How can a small protein grip a surface made largely of short and polar side chains? The target, a bacterial protein with an AraC/XylS-type helix-turn-helix domain, presents serines, threonines and lysines among scattered nonpolar groups. A binder must cover that surface while satisfying the polar groups it buries.

Target: MSIQLKQLGFELLDDTRKQQIEKIKSVVIEHVHYSTDKKFPFAEIISKALHKEYSQLSKLFSETEGVTIEHYVIIQKIEKAKELLAYNEMNLNEISFKLGYSSVAHLSTQFKKVTGFTPSQFKAQGIHLRKSISDL

Starting binder: ESKEALFRKLDRAFDRYEAFAEENGIDLEGDDEDDDDDDAVSLILAEMEKEMERLWNEVDKALEAQ

Predicted complex (target, then binder):
């Protein structure tokens, strides 16, 4: 087998792994950001969407992305929480319920771990920015 | 009460919650184990969580009045 054929085979396998990673991210983003269902059994949903065992997908994702799928889901939930807080349409109790947290305290713990700030610190920062803009 | 005072109350309430959990070896990131116990530690944590929920409702009322 020529060196060119082996290189093409490697490139095709690498493209397949990249496609699987992007599909995993897409499934997570769709459910966290756009689904109305607060429950997200992501292991089952991802396994079904890619037609592969979750353990294989979890290993691939961790090796490629440097974080677990579970951690990626948490990151996406916190990004959605930031968005919902910024719009001021939904209080943190409602946000916690929508995102499937057991309590405001549980969301606040993960929010602080991911962002370095509590939701109150984050919202206070946003309040100052909004007041400055509206005063112009 | 001002919005800034409410945010300071929330920060103090959360600091006490974290400190209490650390003192008692509680993992705040897991929700299954903490919610199932009726012991004194679990009851105190539940009360701290209720206080933070109440403070957040006050913040939202203050922001809606703007």
């Amino acid at each position: 087998m020529s060196i060119q054929l082996k290189q093409l085979g490697f490139e095709l396998l690498d493209d397949t792994r990249k496609q699987q990673i992007e599909k995993i991210k897409s499934v997570v983003i769709e459910h966290v950001h756009y689904s109305t269902d607060k429950k997200f059994p992501f292991a089952e949903i991802i396994s079904k969407a890619l037609h592969k065992e979750y353990s294989q997908l979890s290993k691939l994702f961790s090796e490629t992305e440097g974080v677990t799928i579970e951690h990626y889901v948490i990151i996406q939930k916190i990004e959605k929480a930031k968005e919902l807080l910024a719009y001021n349409e939904m209080n943190l109790n409602e946000i916690s319920f929508k995102l499937g947290y057991s309590s405001v305290a549980h969301l606040s713990t993960q929010f602080k771990k991911v962002t370095g700030f509590t939701p109150s610190q984050f919202k206070a920062q946003g309040i100052h920015l909004r007041k400055s803009i509206s005063d112009l | 009460e001002s919005k800034e005072a409410l945010f300071r109350k929330l920060d103090r309430a959360f600091d006490r919650y974290e400190a209490f959990a650390e003192e008692n070896g509680i993992d705040l990131e897991g929700d299954d184990e903490d919610d199932d116990d009726d012991d004194a530690v679990s009851l105190i944590l539940a009360e701290m969580e209720k206080e933070m929920e109440r403070l957040w409702n006050e913040v939202d009322k203050a922001l809606e009045a703007q």

The binder has two helices joined by an acidic loop. It ends at residue 66, and every higher-numbered residue below is the target's. Structures and outcomes alike come from computation, not from experiment. Each variant is made from, and compared with, the working design, the best so far.

## Variant 1: Smaller side chains

What does D11S + F14A + E53T do across the two helices?

Result: Predicted binding is greatly reduced, with no reliable pose. The binder gives up Asp11, which hydrogen-bonds to target Thr118 and Ser120, Phe14, which covers Ser108, Thr109 and Thr118, and Glu53, which meets Asn93 and Val104. Shorter replacements may not reach these partners.

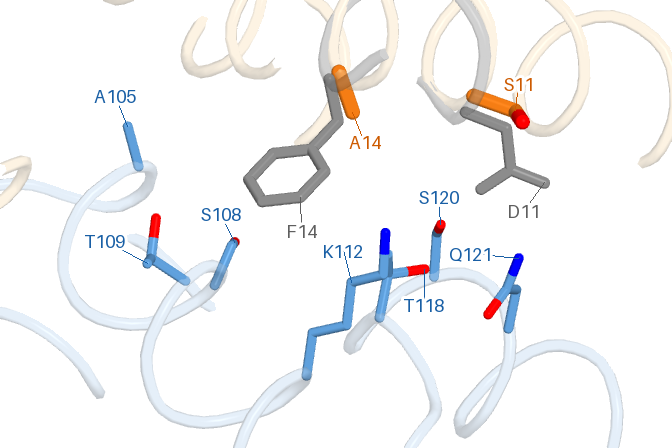
F14A and D11S overlaid on the earlier pose near target Ser108, Thr109, Thr118 and Ser120, with old side chains gray, new ones orange and target residues blue. These views use one predicted model apiece and draw its polar contacts as dashes; the discussion ignores those that don't recur across predictions.

## Variant 2: A polar ring

How does F14H + E53S + L63V fare?

Result: The set is predicted to be harmless, but no improvement. His14 still lies against target Ser108 and Thr118 and hydrogen-bonds to Thr109. Ser53 bonds to Asn93, while Val63 loses the leucine's contact with Lys123. Keeping a ring at 14 plausibly preserves the fit.

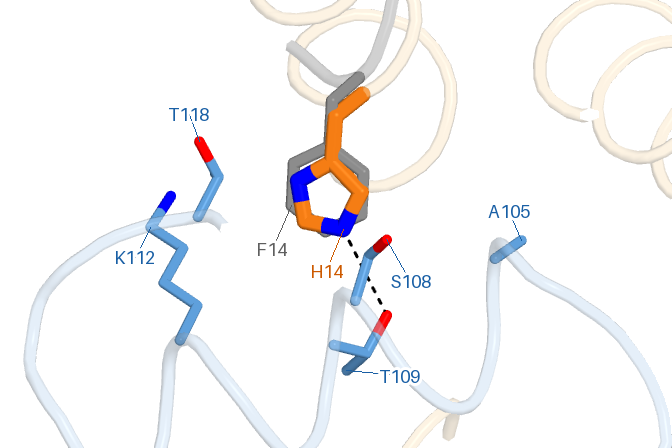
F14H beside target Ser108, Thr109 and Thr118.

## Variant 3: Length, bulk and charge

What follows from D11E + L28F + E53Q?

Result: The variant ranks far lower and cannot be placed with confidence. Lengthening Asp11 may disturb its bonds to target Thr118 and Ser120, and phenylalanine may crowd Thr109 where loop residue Leu28 rests. Position 53 also loses its charge, so the cause is unresolved.

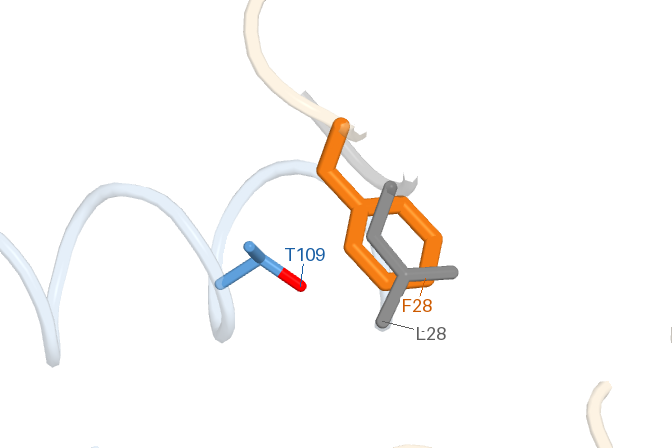
L28F overlaid on the earlier pose beside target Thr109.

## Variant 4: Acidic positions

How does the complex respond to D31F + D35E + E49K?

Result: The set is expected to hurt, and the pose becomes uncertain. In the loop, Asp31 only grazes target His106 and Asp35 has no lasting partner. Glu49, in helix 2, lies against Ala105. Adding positive charge near a lysine-bearing surface may be unfavorable, though these contacts do not establish that.

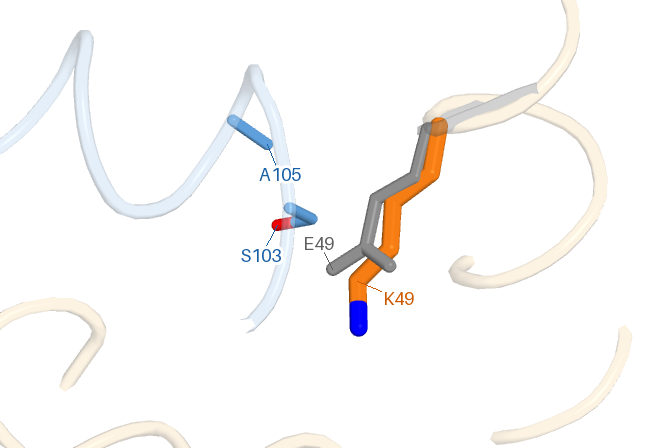
E49K near target Ser103 and Ala105.

## Variant 5: The loop and position 52

What is the effect of D32L + E33S + M52Y?

Result: Predicted binding is improved. Met52 reaches only target Ala105, whereas Tyr52 spreads over Val104, Ala105 and Ser108 and hydrogen-bonds to Ser108. A ring tipped with a hydroxyl suits this mixed patch. Leu32 makes no stable contact and Ser33 just brushes Ser102, so tyrosine is the likeliest contributor, although it is not tested alone. All three substitutions enter the working design.

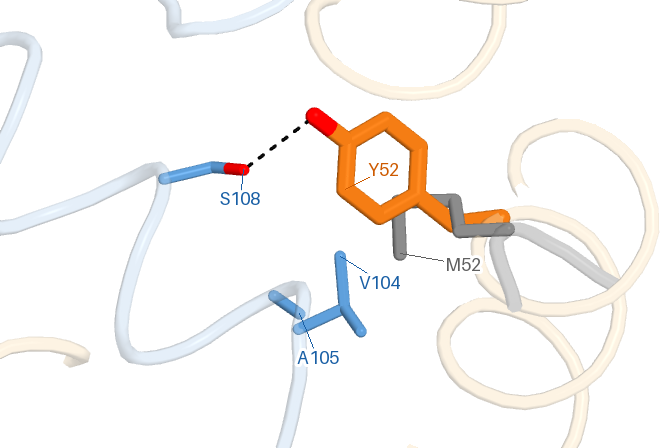
M52Y against target Val104, Ala105 and Ser108.

## Variant 6: Tyrosines and a glutamine

Where does E29Y + S33Q + N57Y rank?

Result: It ranks about level with the working design, which is retained. Tyr29 gives up the glutamate's salt bridge to target Lys113 and backbone bond to His106, but packs against Ile74, Gln110 and Lys113 and bonds to His71 and Gln110. Tyr57 loses the hydrogen bond to Asn93, and Gln33 finds no partner. Gains and losses may cancel.

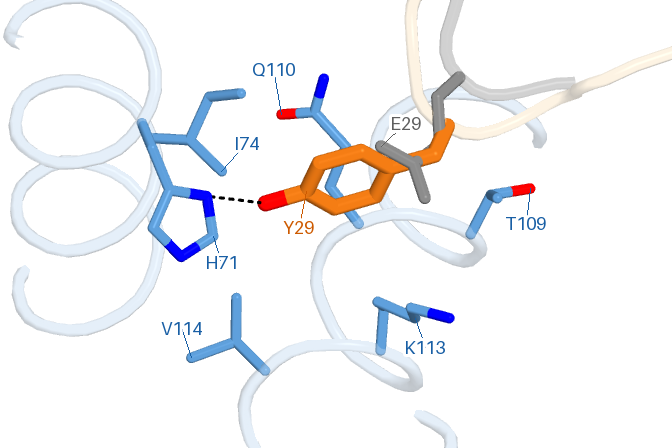
E29Y among target His71, Ile74, Gln110 and Lys113.

## Variant 7: Three helical positions

What happens with E18Y + W56F + L63R?

Result: The combination is predicted to destabilize the complex severely, leaving no dependable pose. Glu18 can no longer pair with target Lys112, and a smaller ring replaces Trp56 over Leu92, Pro119 and Ser120. Arg63 also brings positive charge near Lys123. Any of these could contribute.

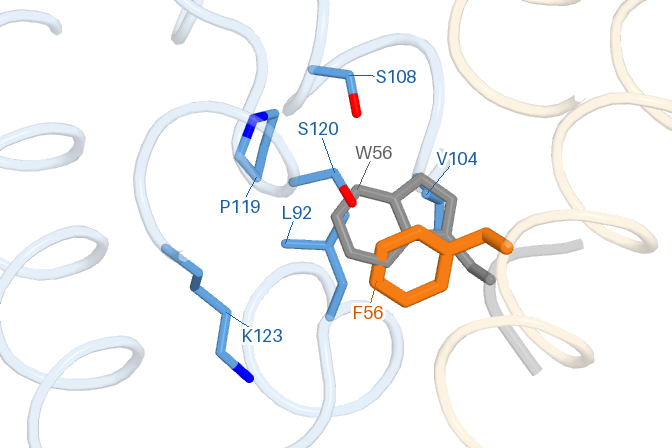
W56F near target Leu92, Pro119 and Ser120.

## Variant 8: Leucine in the loop

What does E29L do alone?

Result: It is predicted to be helpful and joins the working design. Glu29's salt bridge to target Lys113 and backbone bond to His106 give way to Leu29 packing against Thr109, Gln110 and Lys113. Polar side chains have carbon-rich stems, and covering these seems to be worth more here than an exposed charge pair.

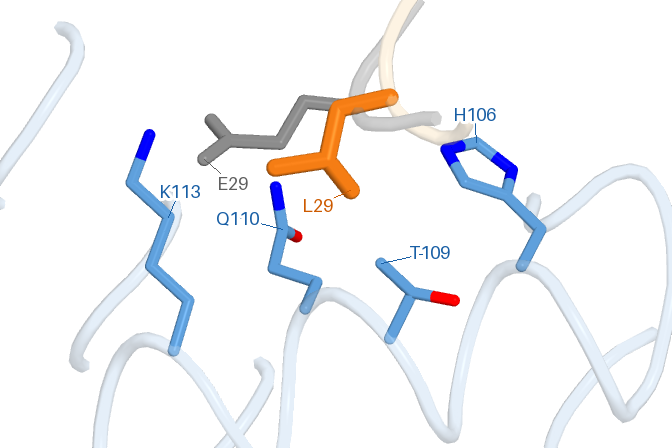
E29L beside target His106, Thr109, Gln110 and Lys113.

## Variant 9: Replacing two rings

How does L28T + Y52G + W56M compare?

Result: Predicted binding is sharply reduced, and no convincing pose emerges. Glycine removes the side chain covering target Val104, Ala105 and Ser108, and tends to loosen helices. Methionine replaces the broad ring over Leu92 and Pro119, while threonine offers Thr109 less nonpolar surface. The losses cannot be separated.

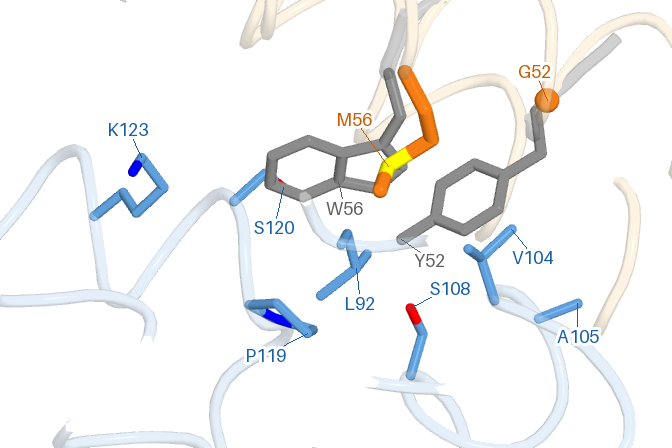
W56M and Y52G overlaid on the earlier pose near target Leu92, Val104, Ala105, Ser108 and Pro119.

## Variant 10: Proline in the loop

What comes of L29P + E49F + L63V?

Result: The set is expected to hurt badly, and its placement is uncertain. Proline restricts the backbone where Leu29 meets target Thr109, Gln110 and Lys113, and Phe49 adds bulk beside Ala105. L63V, near Lys123, is tolerated in variant 2, making it a weaker suspect.

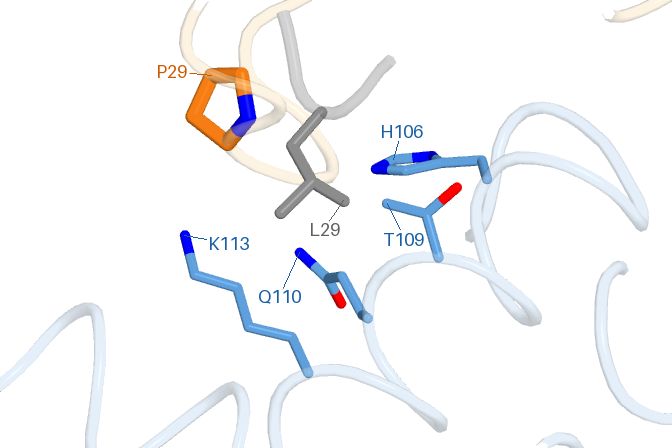
L29P near target Thr109, Gln110 and Lys113.

## Variant 11: Shifting the charge

How does D11N + E49K + L63V perform?

Result: It ranks much lower, without a trustworthy pose. Asparagine keeps Asp11's size but lacks the charged carboxylate that accepts hydrogen bonds from target Thr118 and Ser120. E49K, beside Ala105, also appears in variant 4, so the drop cannot be assigned to position 11 alone.

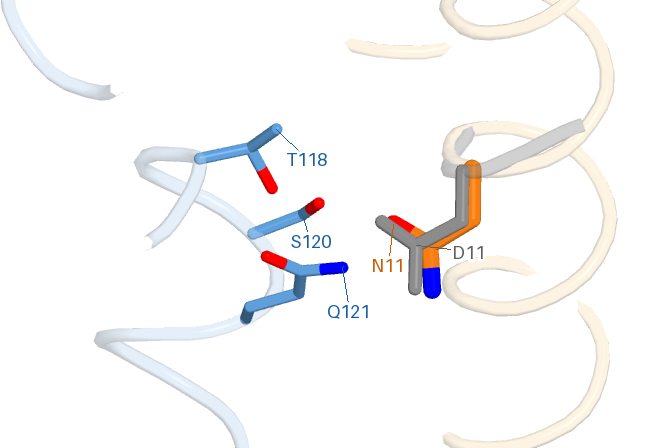
D11N overlaid on the earlier pose near target Thr118, Ser120 and Gln121.

## Variant 12: An amide at position 7

What does F7N change?

Result: This substitution is predicted to be harmful. Phe7 covers target Ser120, Lys123, Ala124 and Ile127, while Asn7 offers only a hydrogen bond to Ser120. Nearby, Asp11 loses its bonds to Thr118 and Ser120. Nonpolar packing at 7 appears to support its polar neighbor.

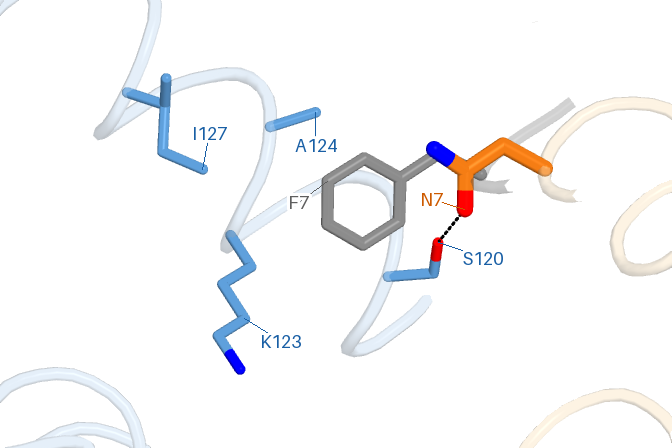
F7N beside target Ser120, Lys123, Ala124 and Ile127.

## Variant 13: Along helix 2

What is the outcome of W56I + N57A + D60E?

Result: Predicted binding is essentially unchanged, and the working design stays. Ile56 contacts target Leu92 and Val104 but lacks tryptophan's reach to Pro119, Ser120 and Lys123. Ala57 drops the bond to Asn93, while the longer Glu60 bonds to the backbone of Leu92, perhaps compensating. Tryptophan is therefore replaceable in this combination.

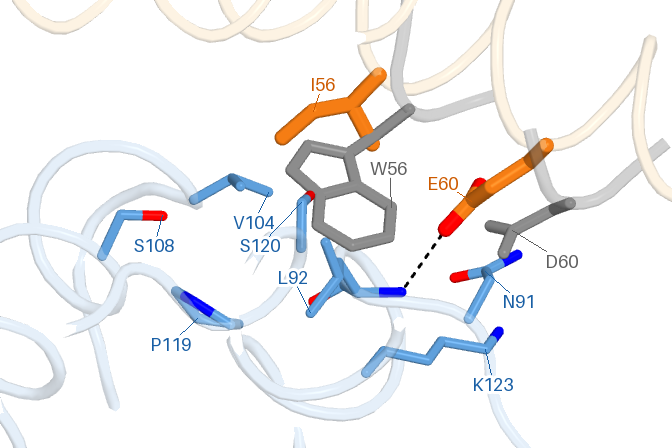
W56I and D60E near target Asn91, Leu92 and Val104.

## Variant 14: An amide at position 28

How does L28Q fare by itself?

Result: It is predicted to destabilize the complex strongly. Leu28 packs against target Thr109, but Gln28 merely skims it and His106. Neighboring Leu29 also loses contact with Thr109 and Gln110, suggesting that Leu28 seats this whole stretch of loop.

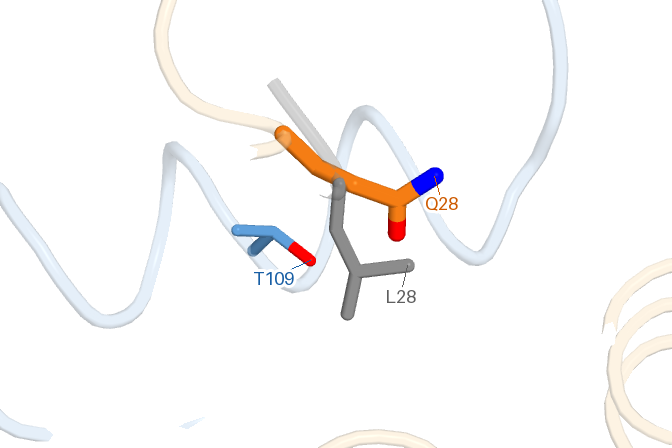
L28Q beside target Thr109.

## Variant 15: A methylene, a hydroxyl and a sulfur

What does D11E + F14Y + E49M bring?

Result: The variant ranks far lower. Yet Glu11 keeps the bonds to target Thr118 and Ser120 and adds Gln121, Tyr14 extends its packing to Lys112, and Met49 still meets Ala105. Binder Glu53 loses its contact with Asn93, but the contacts do not explain so large a drop.

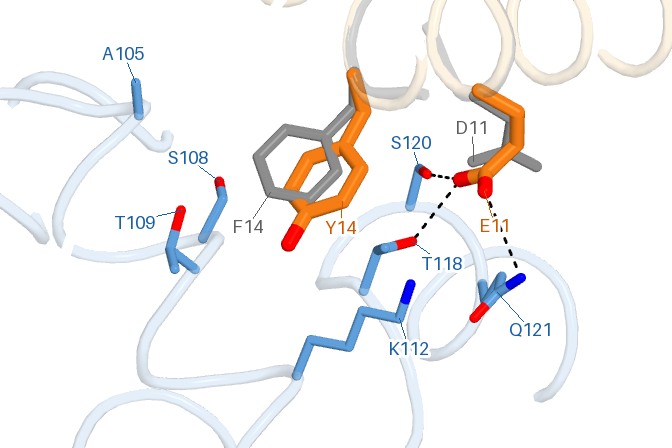
F14Y and D11E near target Thr109, Lys112, Thr118, Ser120 and Gln121.

## Variant 16: The start of helix 1

How does K3A + F7L + L10A affect the interface?

Result: The set is predicted to stabilize the complex greatly, and all three substitutions enter the working design. Leu7 keeps the packing against target Ser120, Lys123 and Ala124, while binder Glu4 takes over contact with Ile127. Ala3 only grazes Ile127, and Ala10 retains little of the leucine's contact with Ser120. Asp11 now packs against Ser120 and hydrogen-bonds to Gln121 instead. Smaller side chains may let the helix settle more snugly, but no single substitution can be credited.

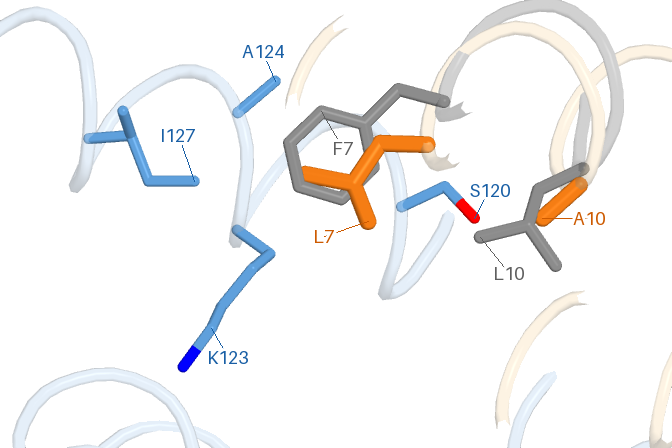
F7L and L10A beside target Ser120, Lys123, Ala124 and Ile127.

## Variant 17: A leucine isomer

What difference does L7I make?

Result: Predicted binding is greatly reduced. Ile7 keeps target Ser120 but loses Lys123 and Ala124. Binder Glu4 also slips off Ile127, and Asp11 off Ser120. Isoleucine branches closer to the backbone than leucine or phenylalanine, which probably fits this spot poorly.

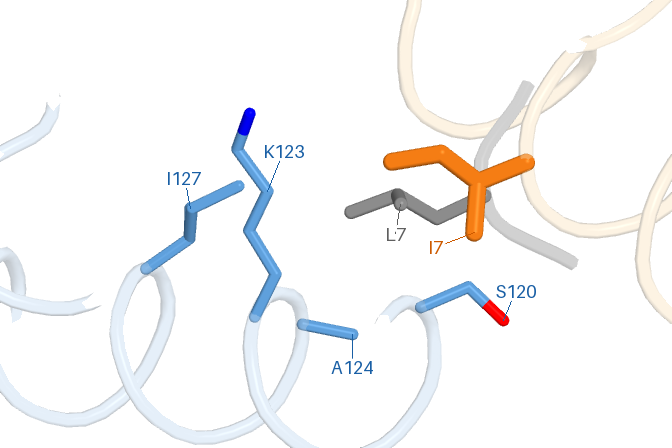
L7I beside target Ser120, Lys123, Ala124 and Ile127.

## Variant 18: Positions 53, 59 and 60

Where does E53N + V59Y + D60E stand?

Result: The set is predicted to be very harmful. Asn53 gives up the glutamate's contact with target Asn93, Tyr59 finds no lasting partner, and Glu60 still meets Asn91. In the other helix, Glu4 loses Ile127 and its salt bridge to Lys131, hinting that the binder shifts.

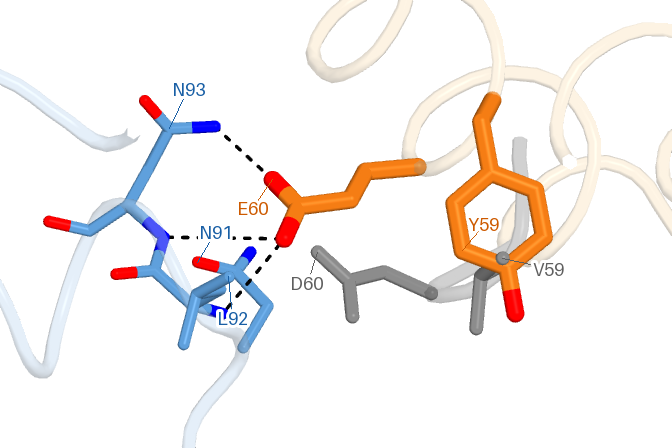
D60E and V59Y with target Asn91, Leu92 and Asn93.

## Variant 19: Positions 59 to 61

What about V59Y + D60E + K61A?

Result: These are expected to hurt substantially. Tyr59 reaches target Lys123 and Glu60 bonds to the Leu92 backbone, while position 61 has no stable contact before or after. However, Glu4 loses Ile127 and Trp56 loses Val104. Since D60E is tolerated in variant 13, suspicion falls on the bulky Tyr59 shared with variant 18, though it is never isolated.

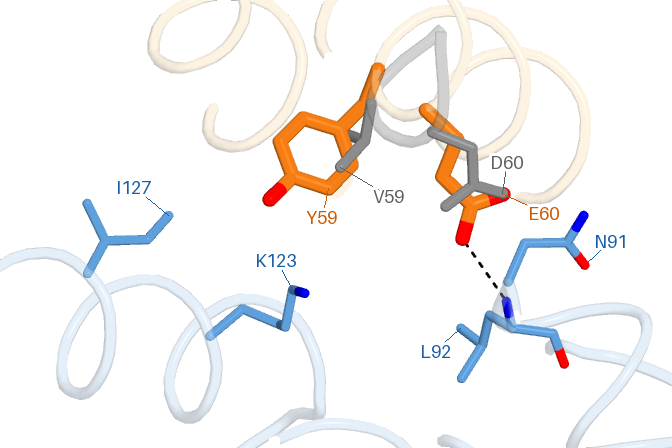
D60E and V59Y near target Asn91, Leu92, Lys123 and Ile127.

## What this target favors

The best design is variant 16, which carries K3A + F7L + L10A + E29L + D32L + E33S + M52Y. It ranks far higher than the start, with a confidently predicted interface.

Final binder: ESAEALLRKADRAFDRYEAFAEENGIDLLGDLSDDDDDDAVSLILAEMEKEYERLWNEVDKALEAQ

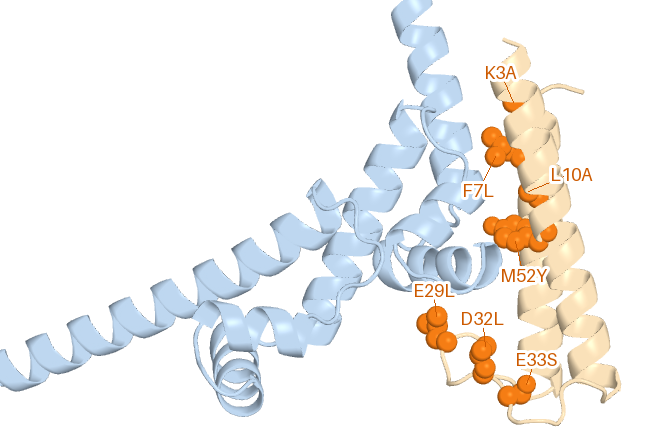
The whole final complex, with the target pale blue, the binder pale orange and side chains that differ from the start as orange spheres.

In helix 1, the predictions favor leucine at 7 against target Ser120, Lys123 and Ala124, accompanied by alanines at 3 and 10. Asp11 supplies hydrogen bonds to Thr118 and Gln121, and a ring at 14, phenylalanine or possibly histidine, covers Ser108 and Thr109. Glu4 and Glu18 pair with target Lys131 and Lys112.

In the loop, they favor leucines at 28 and 29, covering target Thr109, Gln110 and Lys113. In helix 2, they favor tyrosine at 52 over Val104, Ala105 and Ser108, with a large nonpolar residue at 56 against Leu92. Binder Glu53, Asn57 and Asp60 line the polar edge at target Asn91 and Asn93, where some substitutions are tolerated.

The clearest things to avoid are asparagine or isoleucine at 7 and glutamine at 28, each predicted to be harmful alone. Replacing Asp11 or Glu49, or placing tyrosine at 59, fares poorly too, but only combinations test these. Overall, the predictions favor well-fitted nonpolar side chains over this polar surface, and extra contacts do not guarantee a higher rank.